The target was a peptidase S24/S26A/S26B/S26C domain-containing protein from Actinomycetes, possibly a single domain of it.

Target sequence: MRFFAARVSGPSMVPTLRSGDLILARRTTSARPGDVVVARFRSRPDLLVVKRVVRAEAGGWWLVSDNGLTSDDSRAYGVADVVGRVIARYWPSPRSVMRHKGTGVTEP

Starting antibody Fv, with heavy (HC) and light (LC) chains each numbered sequentially: VH: QVQLQESGPGLVKPSETLSLTCAVSGHSITSANNLGWIRQPPGRGLEWIGSIYRGGRTYTNPSLKSRATISVDTSKNQFSLKLNSVTAADTAVYYCARSDEDISFFAYWGQGTLVTVSS VL: DIQLTQSPSFLSASVGDRVTIICRASQGILKYLAWYQQKPGKAPKLLIYAASYLQSGVPSRFSGSGSGTEFTLTISSLQPEDFATYYCQQDFDKPQTFGQGTKVEIK

Co-folded model of the target and the binder:
């Protein structure tokens, strides 16, 4: 099983992740509702994004930002393909990145 | 400064097509995250008809069973609603609305136009 | 579809009262919730967006809180002009949905 690191850019995942955070992700193409993922929108294939999974759609994933403000996610860009599941931020300080189960309850 | 105005016929016969246009002044519609149509039957609650999000993607309420089409004309700074095969159940006040540039919720609303579906 | 259920559907209160309206979502919606005020014969007016942010021009007696599945709108000191129907709305997933509304009457 392979892992990779990435740096968060922009405010879309506030408060879960902030711009400049360094994250650890498990490489996978599958996800569950509530996972935080590294993904590519099919309409913007040159850009990696960090978003939260809402559900499966059209053989890929419907994603939203955590910040509650913008629609700079699947609402604007459609279906995405998952590259990895985010498991932790390790910089500026270590913190688990929680999956949101069905009712919005955060789990470790 | 940002103003929205609905226009279109106030009376539509059953089985015909309801057609409305929203003219936007004071801001480009291409800068909004969300352009929407919402209706309210007399004395009842609000029902989302559909939205155009930034980038041109359009979604409509499945409860309308594909009868609704929303389109944009950027050269006129307008967006429109067509609702096919109307019945009396489609009688409502119809609102157009738009978001700000940095939120997805409807910050600006038209005044609303009553559309009556009657023989 | 995400159902939003408001509590109460109707309330009557006096000027100066603290009023609290609850919106419950049938599944988690993060903070993708807005509150609108609608007076008879008028379009809805945005009060609160992203659960807790006050829209420009809205009096500070209005506040919102919550995330996930339960959200509140609070009016800290009810004024005569606050007679209206209040709606919550989500834009977490399509279709966008509104609560059934809460009618607030001033005694």
């Amino acid at each position: 099983m392979r892992f990779f690191a990435a740096r968060v850019s922009g405010p879309s995942m506030v408060p879960t992740l902030r711009s400049g955070d360094l994250i650890l992700a498990r490489r996978t193409t599958s996800a569950r509702p509530g996972d935080v993922v590294v993904a590519r929108f099919r309409s913007r294939p040159d850009l990696l994004v960090v978003k939260r999974v809402v559900r499966a759609e059209a053989g890929g994933w419907w994603l939203v930002s955590d910040n509650g403000l913008t629609s700079d996610d699947s609402r604007a860009y459609g279906v995405a393909d998952v590259v990895g599941r985010v498991i932790a931020r390790y910089w500026p300080s270590p913190r688990s990145v929680m999956r949101h189960k069905g009712t919005g309850v955060t789990e470790p | 400064q940002v103003q929205l105005q609905e226009s279109g016929p106030g009376l539509v016969k059953p089985s015909e097509t309801l057609s409305l246009t929203c003219a936007v002044s004071g801001h480009s519609i291409t800068s909004a995250n969300n352009l929407g149509w919402i209706r309210q039957p007399p004395g009842r609650g609000l029902e989302w008809i559909g939205s155009i999000y930034r980038g041109g993607r359009t979604y409509t309420n499945p409860s309308l069973k594909s009868r609704a089409t929303i389109s944009v004309d950027t050269s006129k700074n307008q967006f429109s609603l067509k609702l096919n095969s109307v019945t009396a159940a489609d009688t409502a006040v119809y609102y157009c609305a738009r978001s700000d540039e940095d939120i997805s919720f409807f910050a600006y609303w038209g005044q609303g136009t009553l559309v009556t579906v009657s023989s | 579809d995400i159902q939003l259920t408001q509590s109460p559907s109707f309330l009557s209160a006096s000027v100066g009262d603290r009023v609290t309206i609850i919106c419950r979502a049938s599944q988690g919606i993060l903070k993708y919730l807005a509150w609108y005020q609608q007076k008879p014969g008028k379009a809805p007016k945005l009060l609160i967006y992203a659960a807790s942010y006050l829209q420009s021009g809205v009096p500070s007696r209005f506040s919102g809180s919550g995330s996930g599945t339960e959200f509140t709108l609070t009016i800290s000191s009810l004024q005569p002009e606050d007679f209206a129907t209040y709606y919550c709305q989500q834009d977490f997933d399509k279709p966008q949905t509104f609560g059934q509304g809460t009618k607030v009457e001033i005694k």

All structures and outcomes described here were predicted by computation, and none was measured experimentally.

## Mutant 1: LC K94R

LC K94, in CDR-L3, formed a salt bridge with target E57 while lying near the positive charge of target R55. With K94R, predicted affinity was essentially unchanged, and the starting design remained the running best. Arginine kept both charge interactions and added contact with target W62, while HC Y53 lost contact with target S71. The conserved charge probably explained the similar result.

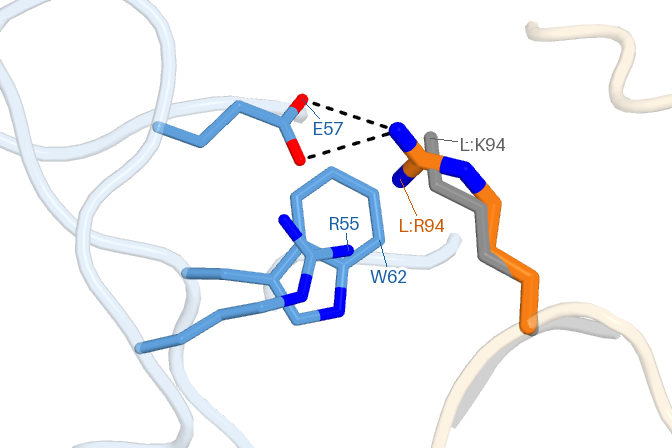
LC K94R beside target R55, E57 and W62, with the old side chain in gray, the new one in orange and target residues in blue. In every panel, a dashed line is a polar contact in that particular model; the text follows the consensus of the predictions, so the two can differ.

## Mutant 2: LC Y32L

LC Y32, in CDR-L1, lay against target S65, G68 and R75 and hydrogen-bonded to R75 and the S65 backbone. The Y32L mutant scored level with the running best and was not kept. Leucine traded these interactions for contact with target V64. HC Y53, R57 and Y59 lost some contacts, but HC D102 gained a backbone hydrogen bond with target S71, and HC I103 met target L69. These gains may have offset the losses.

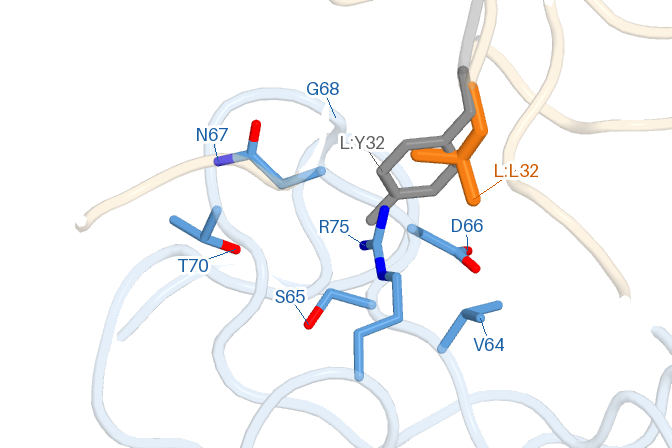
LC Y32L with target V64, S65, G68, R75 and nearby loop residues.

## Mutant 3: LC G28N

LC G28, in CDR-L1, shared a backbone hydrogen bond with target G102. G28N brought neither a predicted gain nor a loss and was set aside. Asparagine only grazed target K101 to G104, without that bond, while LC F92 picked up target T103. The bond thus appeared dispensable.

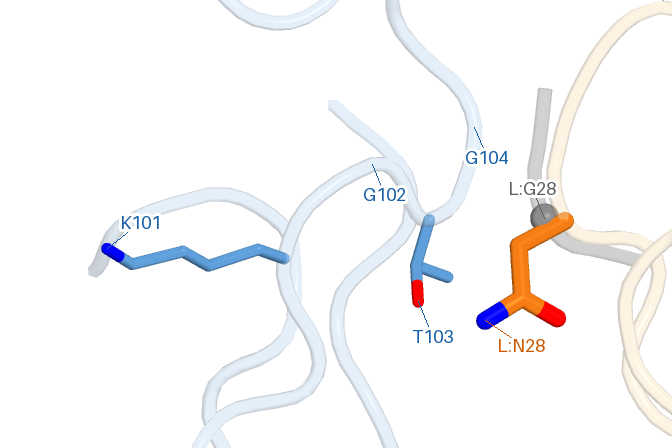
LC G28N beside target K101, G102, T103 and G104.

## Mutant 4: HC N33Q and HC D102S

The backbone of HC N33, in CDR-H1, hydrogen-bonded to target S71, and HC D102, in CDR-H3, lightly contacted target L69 and T70. With N33Q and D102S together, predicted affinity increased, and this mutant became the running best.

Glutamine rested against target T70 and hydrogen-bonded to both the backbone and side chain of target S71, whereas serine remained peripheral. LC Y32 also gained a bond to the target T70 backbone, and LC F92 contacted target T103. The longer amide may have reached the loop more easily, but removing the aspartate's charge could also have helped, and neither mutation was tested alone.

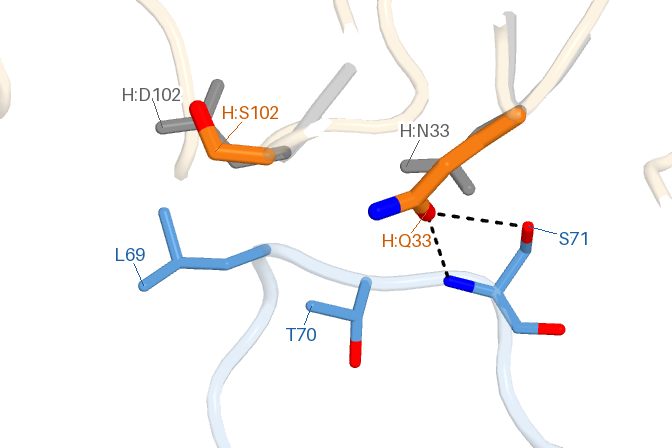
HC N33Q and HC D102S at target L69, T70 and S71.

## Mutant 5: HC R57E and LC Y32D

HC R57, in CDR-H2, lay along target A76, Y77 and G78 and hydrogen-bonded to the Y77 backbone. LC Y32 contacted target S65, G68, T70 and R75. Combining R57E and Y32D caused a large predicted loss, and both were discarded.

Glutamate kept the packing but not the hydrogen bond, and aspartate made only a salt bridge with target R75. The antibody changed position, and HC Q33 lost its interactions with target T70 and S71. The new ion pair apparently could not make up for the losses, which could not be assigned to one mutation.

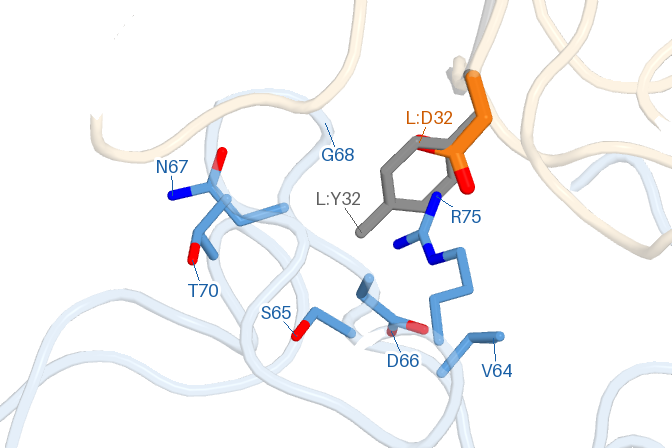
LC Y32D with target V64, S65, G68, T70, R75 and neighboring residues.

## Mutant 6: LC L30P

LC L30, in CDR-L1, loosely bordered target R52, V64, S65, D66 and H100. L30P scored far below the running best and was dropped. Proline retained only faint contact with target D66 and H100. LC D93 gained contact with target V54, and LC F92 lost target T103. These modest changes did not explain so large an effect. Leucine may have supported the shape of CDR-L1, which proline's constrained backbone could have distorted.

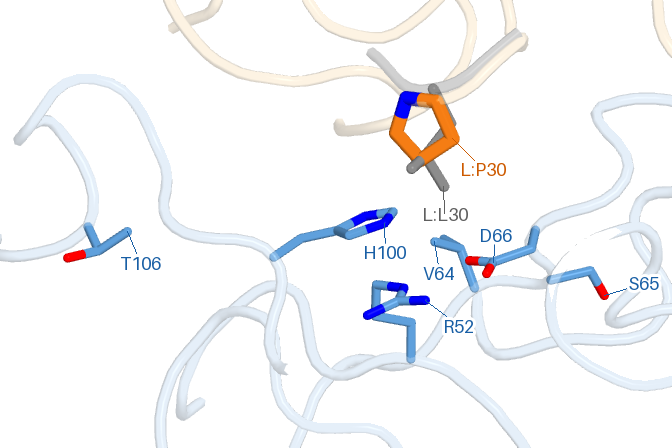
LC L30P among target R52, V64, S65, D66, H100 and T106.

## Mutant 7: HC Y53H and HC S104K

HC Y53, in CDR-H2, rested against target S71 and R75, and HC S104, in CDR-H3, shared a backbone hydrogen bond with target L69. Predicted affinity was much lower with Y53H and S104K, so neither was retained.

Histidine contacted only target R75. Lysine preserved the backbone bond and reached target T70 and R75, bringing positive charges together. LC Y32 lost its bond to target T70, and LC K94 its contact with target W62. The smaller ring, charge repulsion or both may have been responsible.

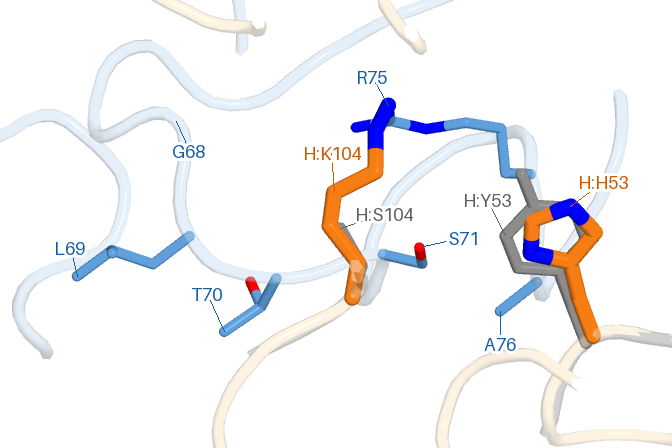
HC S104K and HC Y53H near target L69, T70, S71, R75 and A76.

## Mutant 8: HC Y53P

HC Y53, spanning target S71 and R75, was next changed alone, to proline. This mutant was markedly inferior by the score and was not carried forward.

Proline touched only target A76, and the antibody settled differently. HC S102 and S104 formed new hydrogen bonds with target S71, but HC Q33 lost part of its hold on target T70 and S71, and HC R57 left target A76. The tyrosine ring probably helped to seat CDR-H2 against the target's short helix, which proline could not do.

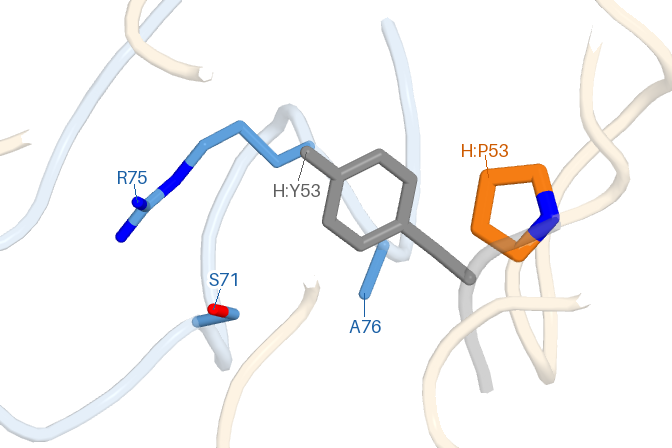
HC Y53P with target S71, R75 and A76.

## Mutant 9: HC Y59K and HC S102T

HC Y59, in CDR-H2, contacted target W62 and R75 and hydrogen-bonded to the backbone of target S74 and R75. HC S102 only brushed target L69 and T70. The mutant carrying Y59K and S102T scored far below the running best and was discarded.

No reliable binding arrangement was predicted, so new contacts could not be assigned. Replacing an aromatic ring with a positive charge near target R75 was a plausible cause, although an effect of threonine was not excluded.

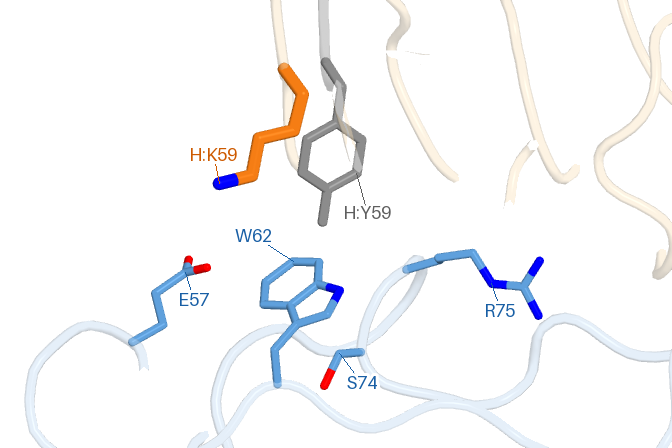
HC Y59K with target E57, W62, S74 and R75.

## Mutant 10: LC D91N

LC D91, in CDR-L3, engaged target R75 through a salt bridge and a hydrogen bond from its own backbone. D91N gave a predicted gain and became the running best.

Asparagine kept the backbone bond without the salt bridge, and LC Y32 gained a bond to the target G68 backbone. Burying a carboxylate means stripping away its water, so a neutral amide of similar shape may have been less costly here.

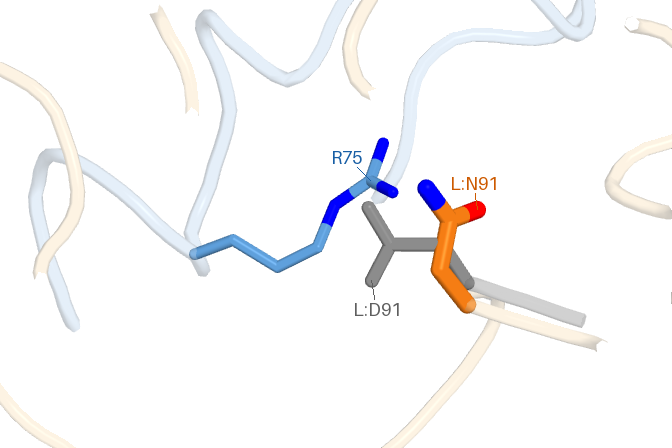
LC D91N beside target R75.

## Mutant 11: LC L30E

LC L30 made glancing contacts with target R52, V64, S65, D66, H100 and T103. Predicted affinity decreased with L30E, and leucine was kept. Glutamate placed its negative charge near target D66, probably causing repulsion. Because uncharged proline had also scored poorly, the loss of leucine's hydrophobic bulk may have mattered as well.

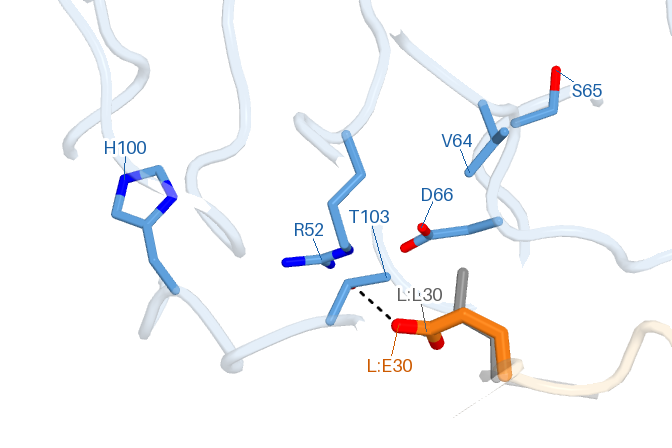
LC L30E near target D66, with R52, V64, S65, H100 and T103.

## Mutant 12: HC R54K

HC R54, in CDR-H2, had marginal contact with target D72 and A76. R54K was comparable by the score, leaving the running best in place. Lysine just reached target A76, and this peripheral site seemed to accept either basic residue.

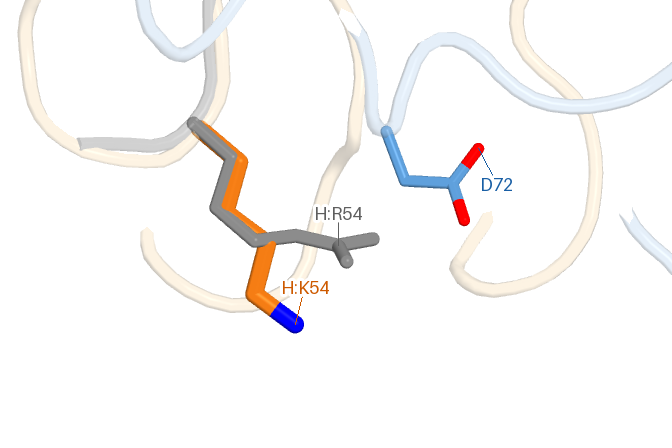
HC R54K near target D72.

## Mutant 13: LC F92H

LC F92, in CDR-L3, covered the target's strand residues V54 and V64. Predicted affinity was lower for F92H, which was not adopted. Histidine kept only target V54, although LC Y32 now contacted target V64 and LC T69 reached target T103. The smaller, more polar ring was probably a poorer match for the hydrophobic valines.

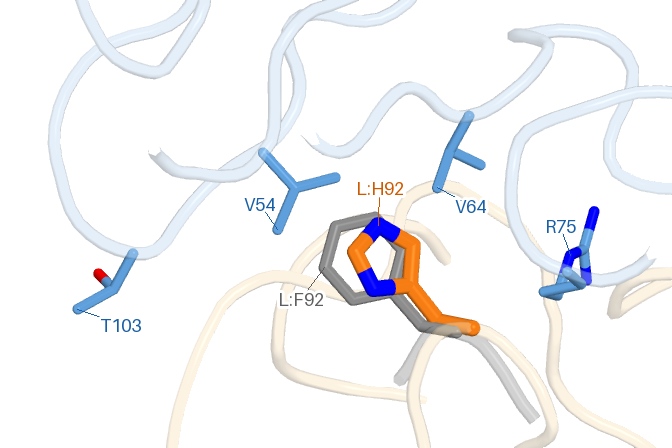
LC F92H with target V54, V64, R75 and T103.

## Mutant 14: HC Y53R and HC Y59F

HC Y53 contacted target S71, R75 and A76, while HC Y59 lay against target W62 and R75 and bonded to the backbone of target S74 and R75. Y53R with Y59F produced a predicted loss, and both tyrosines were retained.

Arginine contacted target R75 and A76 and hydrogen-bonded to target S71 and the R75 backbone. Phenylalanine preserved the ring contacts but, lacking a hydroxyl, lost the hydrogen bonds. HC Q33 and R57 also lost interactions, while LC L30 gained target V105. Either the missing hydroxyl or the replacement of the ring at HC 53 could have accounted for the result.

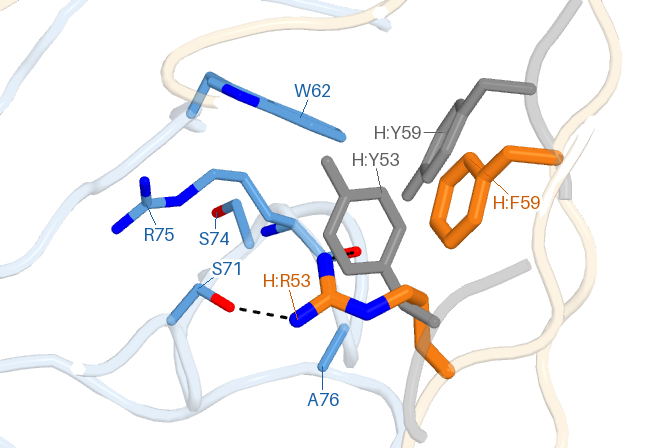
HC Y53R and HC Y59F with target W62, S71, S74, R75 and A76.

## Mutant 15: LC P95V

LC P95, in CDR-L3, made no persistent contact with the target. P95V scored above the running best and replaced it.

Valine likewise stayed clear of the target. LC D93 gained a hydrogen bond to target W62 and LC Y32 contacted target V64, while HC R57, HC Y59 and LC Y32 lost bonds to the backbone of target Y77, S74 and G68, respectively. These mixed changes offered no clear explanation, though removing proline may have let CDR-L3 adjust.

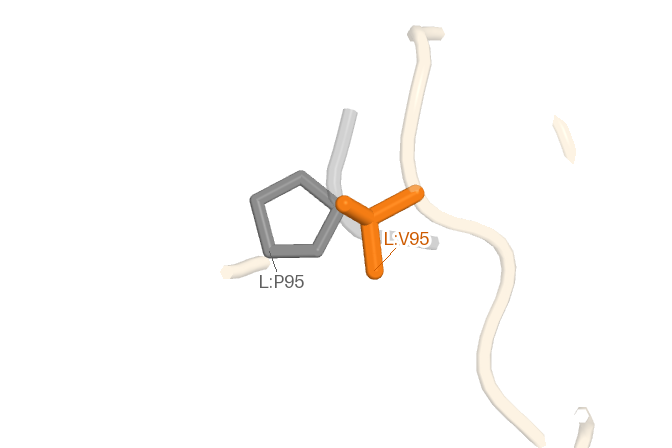
LC P95V, with no target residue close enough to be drawn.

## Mutant 16: LC Y32G

LC Y32 lay against target V64, S65, G68 and R75 and hydrogen-bonded to the backbone of target S65 and T70. Y32G was inferior by the score and was not kept.

Glycine made no lasting contact, and LC D93 lost its bond to target W62, although HC R57 regained its bond to target Y77. Since leucine had been tolerated in the starting design, this position probably needed hydrophobic bulk more than tyrosine specifically.

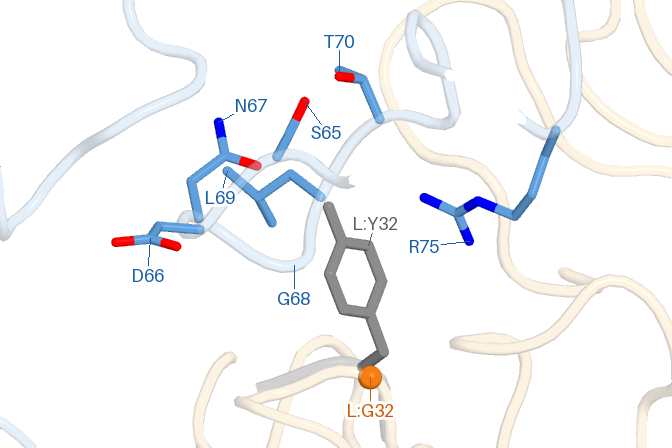
LC Y32G with the target loop from S65 to T70 and target R75.

## Final design and target preferences

The overall best was mutant 15, which carried HC N33Q, HC D102S, LC D91N and LC P95V. It scored far above the starting design, and its interface was predicted with confidence.

Final sequence: VH: QVQLQESGPGLVKPSETLSLTCAVSGHSITSAQNLGWIRQPPGRGLEWIGSIYRGGRTYTNPSLKSRATISVDTSKNQFSLKLNSVTAADTAVYYCARSDESISFFAYWGQGTLVTVSS VL: DIQLTQSPSFLSASVGDRVTIICRASQGILKYLAWYQQKPGKAPKLLIYAASYLQSGVPSRFSGSGSGTEFTLTISSLQPEDFATYYCQQNFDKVQTFGQGTKVEIK

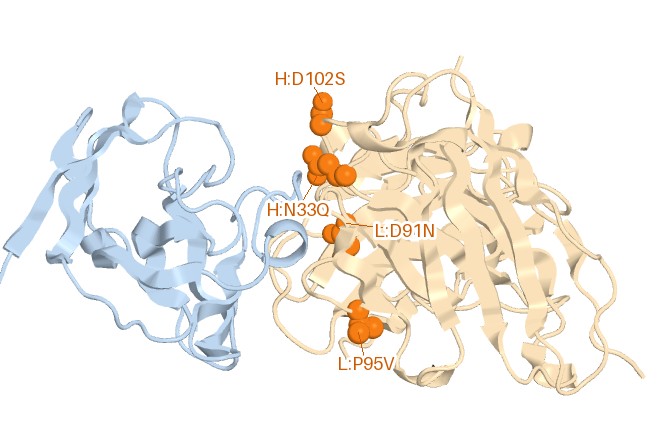
The final complex, with the target in pale blue, the binder in pale orange and side chains that differ from the start as orange spheres.

The predictions favored surrounding target R75 with uncharged side chains: tyrosines at HC 53 and HC 59, a bulky residue at LC 32, and asparagine rather than aspartate at LC 91. Along the target loop from G68 to S71, they favored HC Q33 and S102 as a pair, with HC S104 bonding to the L69 backbone and LC Y49, A50 and Y53 covering L69. The target's strands suited a hydrophobic ring at LC 92 over V54 and V64, flanked by LC D93 pairing with R55 and a basic residue at LC 94 pairing with E57. Leucine at LC 30 and valine at LC 95 were preferred despite little direct contact.

The predictions disfavored proline at LC 30 or HC 53, an acid at LC 30 near target D66, glycine at LC 32 and histidine at LC 92. They also argued against new positive charges near target R75 and acids at HC 57 and LC 32, although those appeared only in double mutants.